The binder covers a face of adenylyl-sulfate kinase from the Terrabacteria group where two helices and a neighboring strand meet, a surface of small nonpolar side chains interrupted by arginines. The enzyme phosphorylates adenylyl sulfate to make PAPS, the cell's activated sulfate donor. The binder is an antibody Fv, with heavy-chain residues marked H: and light-chain residues L:, numbered sequentially along each chain; residues without a prefix belong to the target. Every structure and binding effect described here is computed, and none has been measured in a laboratory.

Target sequence: MKGAPVIHIVGVCGSGKSTLARALIARGYQARQVSQEHSGVPDLWRWKRVPDALIFLDVSGEEARRRYPKLNLTDAYLLEERKRLAHARAHADCYILTDGLTPEEVARKALACLEKLGLKI

Starting binder: VH: QVQLKQSGAELVRPGASVKLSCKASGYNLTFFVMNWLKKRPGQGLEWIARIIYLLGEIYYNENFKDKATLTAEKSSSNVYMQLSSLTSEDSAVYFCARLSVSTESGGYYAMDVWGTGTTVTVSS VL: DIVMTQSQKFMSTSGGDRVSITCKTSQNSKSYAAWFQQKPGQSPKLLIYSNSKRATGVSDRFTGSGSGTEFIFTISYAQSEDLADYFCHQDSPPSATFGAGTKLELK

Co-folded model of the target and the binder:
Amino acid sequence: MKGAPVIHIVGVCGSGKSTLARALIARGYQARQVSQEHSGVPDLWRWKRVPDALIFLDVSGEEARRRYPKLNLTDAYLLEERKRLAHARAHADCYILTDGLTPEEVARKALACLEKLGLKI
Amino acid sequence: QVQLKQSGAELVRPGASVKLSCKASGYNLTFFVMNWLKKRPGQGLEWIARIIYLLGEIYYNENFKDKATLTAEKSSSNVYMQLSSLTSEDSAVYFCARLSVSTESGGYYAMDVWGTGTTVTVSS
Amino acid sequence: DIVMTQSQKFMSTSGGDRVSITCKTSQNSKSYAAWFQQKPGQSPKLLIYSNSKRATGVSDRFTGSGSGTEFIFTISYAQSEDLADYFCHQDSPPSATFGAGTKLELK
Repeated sequence: MKGAPVIHIVGVCGSGKSTLARALIARGYQARQVSQEHSGVPDLWRWKRVPDALIFLDVSGEEARRRYPKLNLTDAYLLEERKRLAHARAHADCYILTDGLTPEEVARKALACLEKLGLKI
Repeated sequence: QVQLKQSGAELVRPGASVKLSCKASGYNLTFFVMNWLKKRPGQGLEWIARIIYLLGEIYYNENFKDKATLTAEKSSSNVYMQLSSLTSEDSAVYFCARLSVSTESGGYYAMDVWGTGTTVTVSS
Repeated sequence: DIVMTQSQKFMSTSGGDRVSITCKTSQNSKSYAAWFQQKPGQSPKLLIYSNSKRATGVSDRFTGSGSGTEFIFTISYAQSEDLADYFCHQDSPPSATFGAGTKLELK
């Protein structure tokens, strides 16, 4: 029996990965966030399971700091995360810059992208 | 402390409507799914409906589509269920429960926090 | 629609024995099972989620196992506080399904 589509979500700290994952899970996707930004493995996002789609969430350093001021997300720190995300960025099926978007708007953009990929459920 | 507080018991007449409330505290309602369930004596739990708060999307059990209406009030962290056209079959305890998931492991699903229940009695 | 069946409506214990409750699903949804305890006048309490993981604060006397279409809940050493109704549950978003329940009684 065929399971629901497998969706992996990656992005820098402060980009809203867990919020999007919860929304997609609630809709019935097998969605998860992958801690690619903290890994020395360039392609961690596909290591244990190759997803049906990879979603990359992006955010400017300014917006990340506004969302999570207690995390001390410096530009240098985020630059290192972006280096670890390079492989995932190059392979992303969906790219969403979250600056200026509400969590609902991000989720709706992700859902629209999944529909275009034929992964609607 | 994570809690779901439900409104008090209701004694209502057949044909009336009632609006039950569930107030979330100790967590951000936006990040969770709220469910409503029915429990009658000697019977199992029946799932009525859920609201995916972030998306504003509501899904109903087909058996309750004409009975229950869910709404939410973002400013107060309340989720409401209105039951219409009440009959004796609607006499039950109604629970709200949040759905918790694991975003790291691809979706463990658990109703981990439950309200205390609201007893609805429809007088014959 | 997925149907969850708990074939035992009642189970009896003399205390100190091993009790197992089975829940079968009508099809393999690829979803995980959970198990709940409910005592009279109380809300359901989550014991087991993700087939076999214990919720926070739940005694290691409670275990869950199984996958696919058959899930098993076990009390390894039944005690008087375990007399309650037990329900299996599976969340297949956007919907949810519960078993009809099994009442654990004193012999």

The first helix presents T19, A23 and A26 alongside R22 and R27, the second offers P103, E104, A107 and L111, and the strand contributes R32 and Q33. In the starting model, H:I52 and H:L55 lie against the first helix around R27, H:L54 meets P103 and E104, and H:E57 forms a salt bridge with R27. H:V101 and H:Y109 cover I25, H:T103 bonds to Q33, and L:P93 rests on G28.

## Candidate 1: H:53 and H:104

The substitutions are Y to P at position H:53 and E to D at position H:104. H:Y53 has no lasting contact with the target, while H:E104 makes a hydrogen bond to R32 through its backbone.

The modelled outcome of the pair: it stabilizes the complex with the target, and both substitutions enter the current lead. H:P53 still stands clear of the target, and H:D104 only grazes R32 and Q33. Nearby, H:F31 now reaches P103 and H:F32 reaches R22. These new contacts may help, but they do not show which substitution matters.

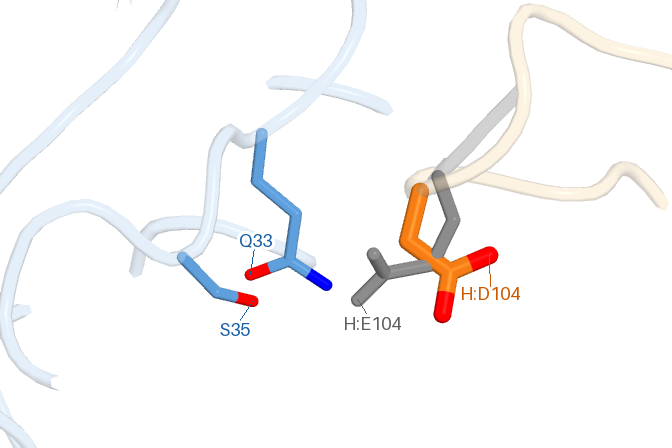
Close-up of E to D at position H:104, with the old side chain in gray, the new one in orange and target residues Q33 and S35 in blue. In every panel, a dashed line is a polar contact in that particular model; the text follows the consensus of the predictions, so the two can differ.

## Candidate 2: H:31 and H:106

F to E at position H:31 joins G to D at position H:106. In the lead, H:F31 lies against T19 and P103, and H:G106 lightly meets R32.

What this pair does, basically, is reduce predicted binding, so the lead stands. H:E31 has only a slight contact with R22, and H:D106 still just grazes R32. A likely reason is that a charged glutamate does not replace the nonpolar contact phenylalanine made with P103.

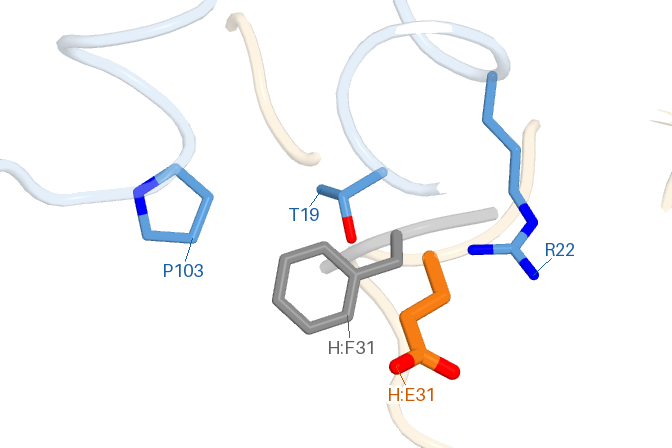
Close-up of F to E at position H:31, with target residues T19, R22 and P103.

## Candidate 3: H:57 and L:93

Here E to Y at position H:57 is combined with P to F at position L:93. H:E57 lies on R27 and forms salt bridges with R27 and R108; L:P93 covers A26.

As a result of the two substitutions, predicted affinity decreases sharply, and the lead is kept. H:Y57 still lies on R27 but has no charge to pair with the arginines. L:F93 spreads over A26, R27 and G28, yet the whole binder shifts and H:L55 loses L111. The lost charge pairing probably contributes, though the larger light-chain residue may too.

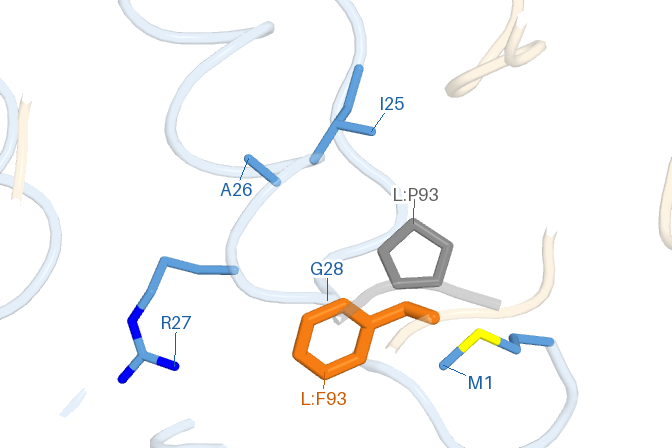
Close-up of P to F at position L:93, with target residues M1, I25, A26, R27 and G28.

## Candidate 4: H:104 and H:109

D to P at position H:104 comes with Y to V at position H:109. H:D104 has light contacts with R32 and Q33, and H:Y109 sits firmly against I25.

Bottom line on the pair: poorer predicted binding, and neither substitution is kept. H:P104 retains only a faint touch on Q33, and H:V109 a faint one on I25. H:I52 and H:L54 gain A23, and H:L54 also gains T19, but H:L54 gives up E104 and H:L55 gives up R108. Valine is smaller than tyrosine, which plausibly explains the thinner cover over I25.

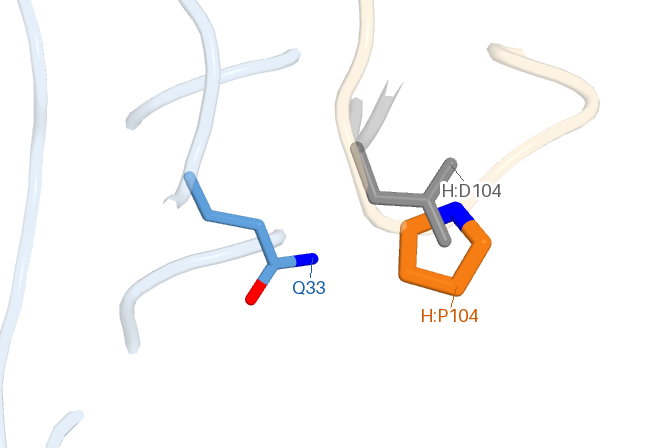
Close-up of D to P at position H:104, with target residue Q33.

## Candidate 5: H:52, H:54 and L:93

Three substitutions arrive together: I to F at position H:52, L to R at position H:54 and P to Y at position L:93. The old residues cover A26 and R27, P103 and E104, and A26, respectively.

The expected outcome of this trio: it strongly destabilizes the complex with the target, and the lead remains. The model settles on no reliable placement, so there are no new contacts to interpret. All three replacements are larger than the originals, and crowding is a reasonable suspicion, but the trio cannot be separated.

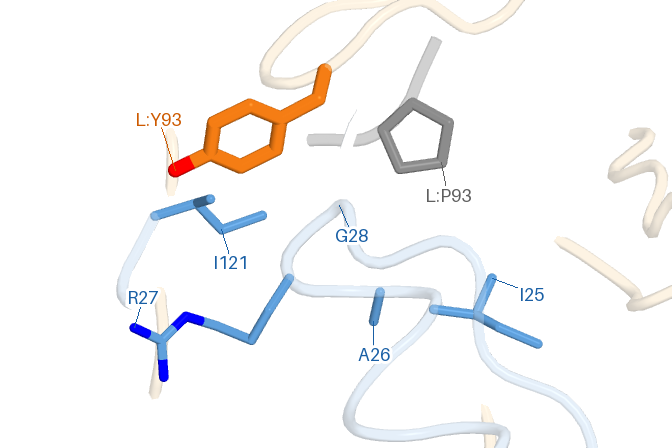
Close-up of P to Y at position L:93, laid onto the earlier design's pose, with target residues I25, A26, R27, G28 and I121.

## Candidate 6: H:101 and H:106

V to I at position H:101 is paired with G to D at position H:106. H:V101 nestles against R22 and I25; H:G106 has its slight contact with R32.

What the pair does, basically, is leave predicted binding as it was, and the lead does not change. H:I101 keeps both neighbors and adds A26, while H:D106 loses touch with the target. H:D104 gains Q33, but H:L55 loses R27 and H:T103 loses S18. Small gains and losses may simply cancel.

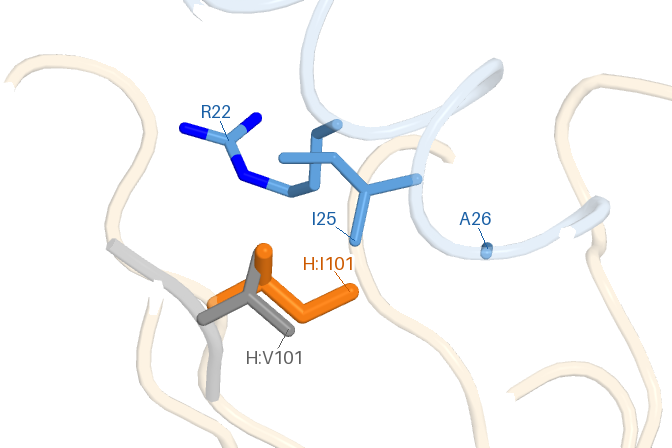
Close-up of V to I at position H:101, with target residues R22, I25 and A26.

## Candidate 7: H:103 and H:107

The substitutions are T to V at position H:103 and G to P at position H:107. H:T103 touches S18, A21 and R22, pairs backbone to backbone with Q33 and makes a further hydrogen bond to it. H:G107 has no lasting contact.

As a result of this pair, predicted affinity holds, and the lead is retained. H:V103 keeps its neighbors and the backbone pairing, and now also lies against Q33. The additional hydrogen bond is gone, although H:D104 gains one to Q33. Valine is close to threonine in size, which may be why the swap is tolerated.

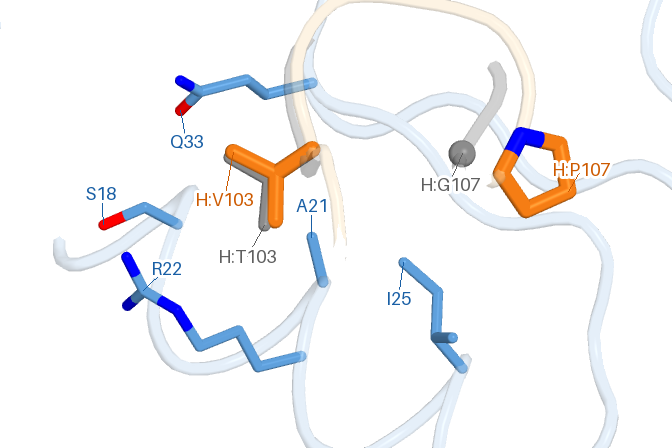
Close-up of T to V at position H:103 and G to P at position H:107, with target residues S18, A21, R22, I25 and Q33.

## Candidate 8: H:30, H:31 and H:101

T to I at position H:30 is joined by two substitutions seen before, F to E at position H:31 and V to I at position H:101. H:T30 makes no lasting contact, H:F31 covers T19 and P103, and H:V101 covers R22 and I25.

Bottom line on the trio: improved predicted binding, and all three are carried forward. H:I30 now meets P103, H:E31 makes a backbone hydrogen bond to R22, and H:I101 adds A26. H:I52 and H:L54 gain A23, and H:L54 also gains T19, while H:F32 loses R22 and H:L55 loses R108. Isoleucine may supply the nonpolar contact with P103 that phenylalanine gave up, but no candidate tests it alone.

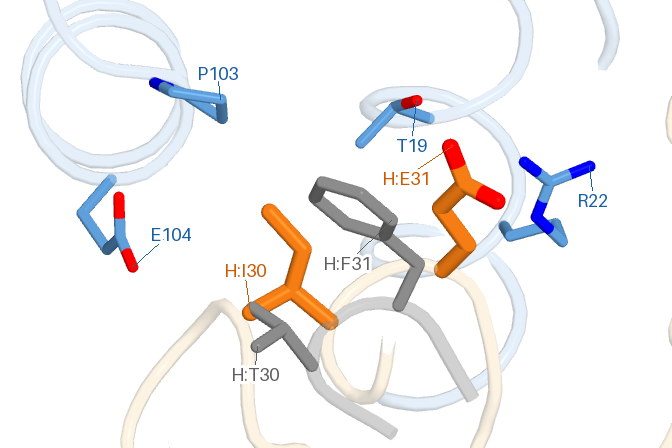
Close-up of F to E at position H:31 and T to I at position H:30, with target residues T19, R22, P103 and E104.

## Candidate 9: H:32 and H:105

F to L at position H:32 accompanies S to D at position H:105. Neither old residue has a lasting contact with the target.

The predicted outcome of the pair: it stabilizes the complex with the target, and both substitutions join the lead. The new residues make no lasting contact either. Elsewhere, H:V33 reaches A26 and L:P94 reaches R27. The added negative charge might favor this arginine-rich surface from a distance, but the contacts do not establish that.

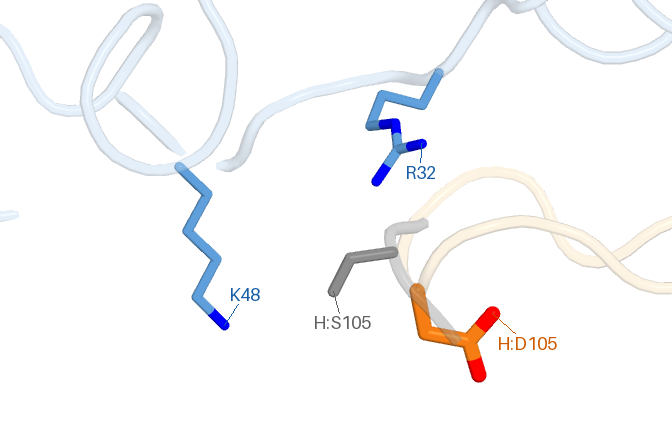
Close-up of S to D at position H:105, with target residues R32 and K48.

## Candidate 10: H:57, H:59 and H:106

This candidate combines E to V at position H:57, Y to W at position H:59 and G to S at position H:106. H:E57 holds a salt bridge with R27, H:Y59 brushes R27, and H:G106 brushes R32.

What the trio does, basically, is reduce predicted binding by a wide margin, leaving the lead in place. None of the new residues keeps a lasting contact. The binder shifts, H:I30 leaves P103 and H:E31 leaves T19. Uncharged valine cannot form the salt bridge with R27, a likely part of the loss.

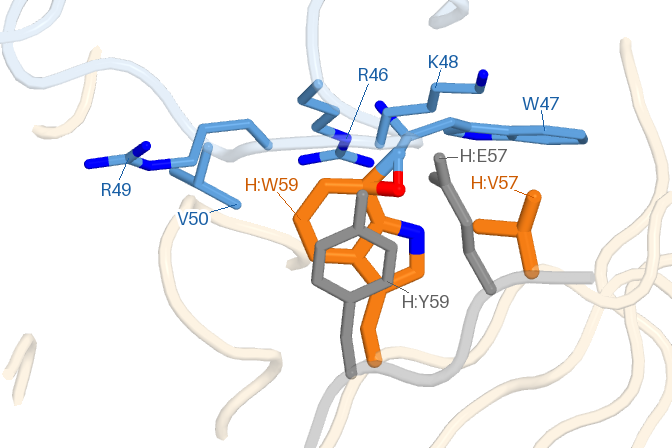
Close-up of Y to W at position H:59 and E to V at position H:57, with the old binder laid onto the new pose and target residues R46, W47, K48, R49 and V50.

## Candidate 11: H:103 and H:106

T to V at position H:103 returns, now with G to D at position H:106. H:T103 touches A21 and R22 and bonds to Q33 through its backbone and a further hydrogen bond; H:G106 grazes R32.

As a result of the pair, predicted affinity holds, and the lead is unchanged. H:V103 covers S18, A21, R22 and Q33 and keeps the backbone pairing. H:D106 has no lasting contact, while H:D104 gains a hydrogen bond to Q33. The similar size of valine and threonine again offers a plausible reason.

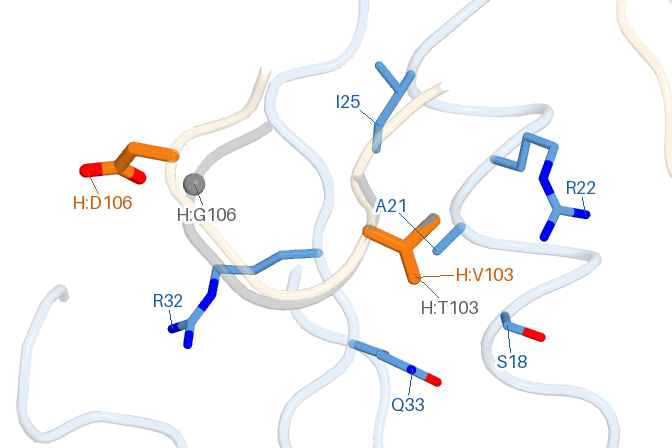
Close-up of T to V at position H:103 and G to D at position H:106, with target residues S18, A21, R22, I25, R32 and Q33.

## Candidate 12: H:52 and H:103

I to W at position H:52 is combined with T to S at position H:103. H:I52 lies over A23, A26 and R27; H:T103 touches A21 and R22 and bonds to Q33.

Bottom line on the pair: much poorer predicted binding, and the lead stays. The model gives no dependable placement, so the new contacts cannot be read. Tryptophan is far bulkier than isoleucine and may not fit against the helix, though the serine could also contribute.

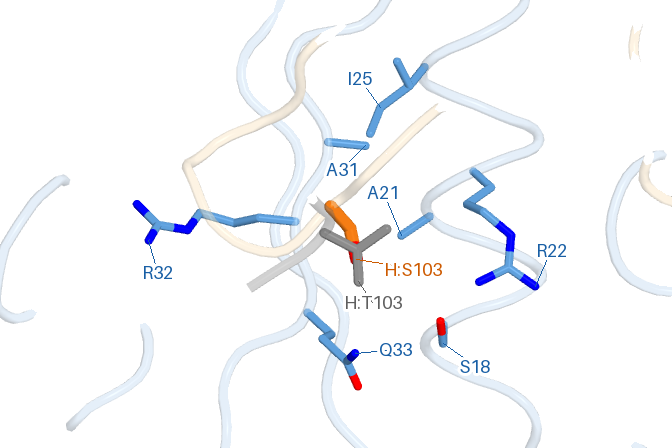
Close-up of T to S at position H:103, with target residues S18, A21, R22, I25, A31, R32 and Q33.

## Candidate 13: L:93 and L:94

Both substitutions fall in the light chain: P to S at position L:93 and P to N at position L:94. L:P93 rests on A26, and L:P94 on R27.

The modelled outcome of the pair: it destabilizes the complex with the target, and both prolines remain in the lead. L:S93 has only weak contacts, from I25 to G28, and L:N94 has none that last. The side chain of H:Y109 gains a hydrogen bond to the backbone of I25, but H:E31 loses T19 and its salt bridge with R22. The smaller, polar serine probably gives A26 less nonpolar cover.

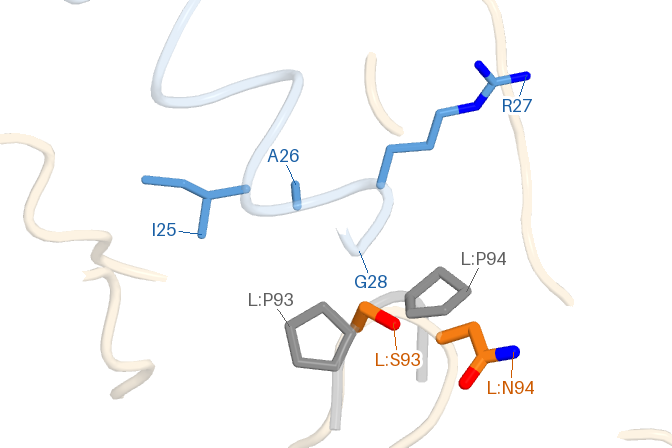
Close-up of P to S at position L:93 and P to N at position L:94, with target residues I25, A26, R27 and G28.

## Candidate 14: H:54, H:102 and H:104

The substitutions are L to V at position H:54, S to V at position H:102 and D to L at position H:104. H:L54 spans T19, A23, P103, E104 and A107; H:S102 brushes I25, and H:D104 lies against Q33.

What the trio does, basically, is reduce predicted binding greatly, and the lead is kept. H:V54 holds P103 and E104 but loses the other three residues. H:V102 and H:L104 make no lasting contact. Valine's shorter side chain plausibly accounts for the narrower reach at H:54.

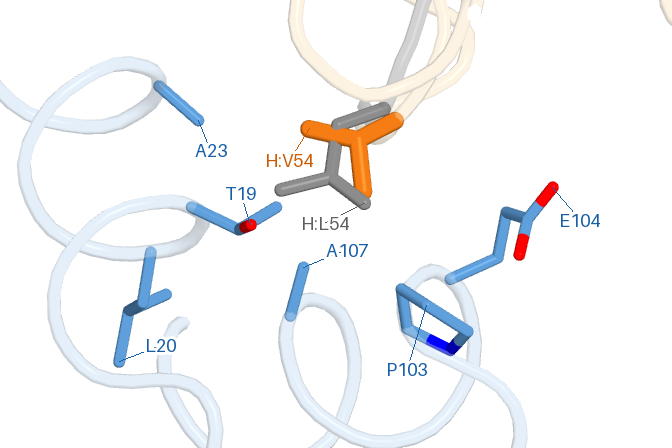
Close-up of L to V at position H:54, with target residues T19, L20, A23, P103, E104 and A107.

## Candidate 15: H:52 and H:55

I to N at position H:52 appears with L to M at position H:55. H:I52 covers A23, A26 and R27, and H:L55 covers A23, R27 and L111.

As a result of the pair, predicted affinity decreases sharply, and the lead does not change. No trustworthy placement emerges, so there are no contacts to compare. Polar asparagine is a poor match for the alanines, a possible cause that this pairing cannot isolate.

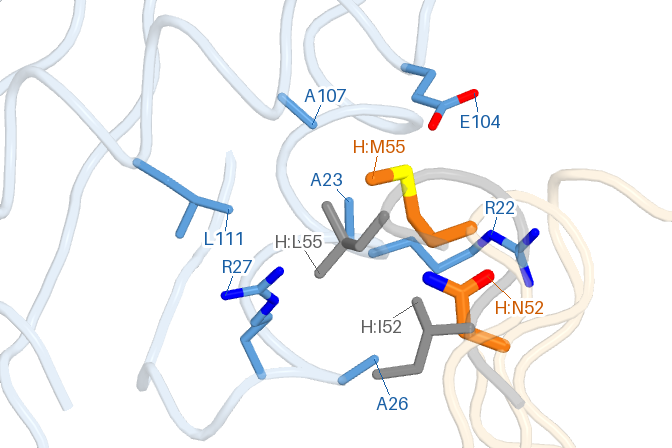
Close-up of L to M at position H:55 and I to N at position H:52, with target residues R22, A23, A26, R27, E104, A107 and L111.

## Candidate 16: H:30, H:101 and H:109

I to H at position H:30, I to W at position H:101 and Y to V at position H:109 come together. H:I30 meets P103, H:I101 covers R22, I25 and A26, and H:Y109 covers I25.

Bottom line on the trio: much poorer predicted binding, and none of it is adopted. H:H30 keeps P103 and adds contact and a hydrogen bond with E104. H:W101 loses A26, and H:V109 only skims I25. H:E31 also loses T19, H:L54 loses E104 and H:T103 loses A21. The weaker cover over the first helix may outweigh the gain at E104.

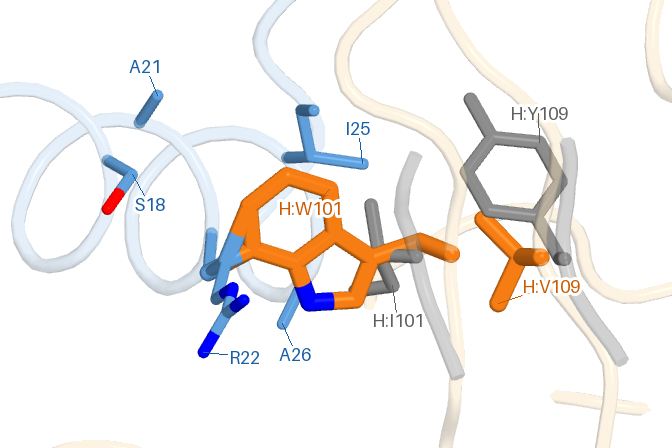
Close-up of I to W at position H:101 and Y to V at position H:109, with target residues S18, A21, R22, I25 and A26.

## The final lead

The best design overall is the lead set by candidate 9. It carries H:Y53P, H:E104D, H:T30I, H:F31E, H:V101I, H:F32L and H:S105D, and is predicted to bind far better than the start.

Final binder: VH: QVQLKQSGAELVRPGASVKLSCKASGYNLIELVMNWLKKRPGQGLEWIARIIPLLGEIYYNENFKDKATLTAEKSSSNVYMQLSSLTSEDSAVYFCARLSISTDDGGYYAMDVWGTGTTVTVSS VL: DIVMTQSQKFMSTSGGDRVSITCKTSQNSKSYAAWFQQKPGQSPKLLIYSNSKRATGVSDRFTGSGSGTEFIFTISYAQSEDLADYFCHQDSPPSATFGAGTKLELK

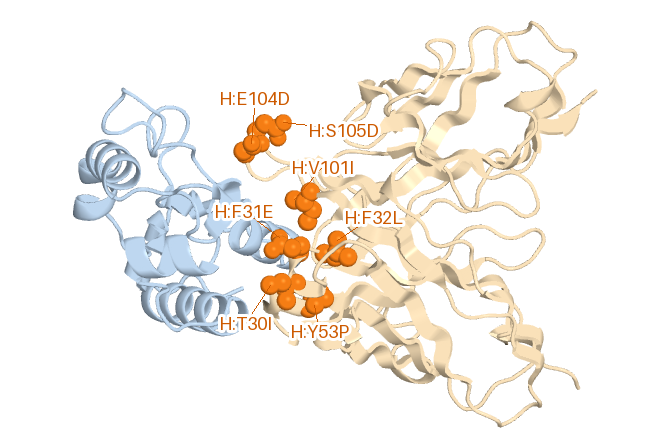
The whole final complex, with the target in pale blue, the binder in pale orange and the side chains that differ from the start as orange spheres.

## What this target wants from a binder

The predictions favor medium-sized nonpolar side chains against the two helices. Isoleucine at H:52 covers A23, A26 and R27, and leucines at H:54 and H:55 bridge toward P103 and L111. Every replacement tried at these three positions, whether larger, smaller or polar, falls in a candidate with a large predicted loss, though always alongside other substitutions.

The arginines favor negative charge. Glutamate at H:57 pairs with R27, and both candidates that remove it fare far worse. At H:31, glutamate depends on its surroundings: it appears in a weaker candidate without H:I30 and a stronger one with it. Aspartate at H:104 lies by Q33, and the candidates that put proline or leucine there lose ground.

Over R22 and I25, isoleucine at H:101 looks suitable and tryptophan doubtful, while tyrosine at H:109 seems preferable to valine. At H:103, threonine and valine appear interchangeable, and both keep the backbone pairing with Q33. The light chain favors compact prolines at L:93 and L:94; aromatic or polar substitutes appear only in losing candidates.

The predictions therefore advise against crowding the helix, placing polar groups over its alanines or removing the charge that faces R27. The benefits seen with H:P53, H:L32 and H:D105 remain unexplained, since none of these residues makes a lasting contact.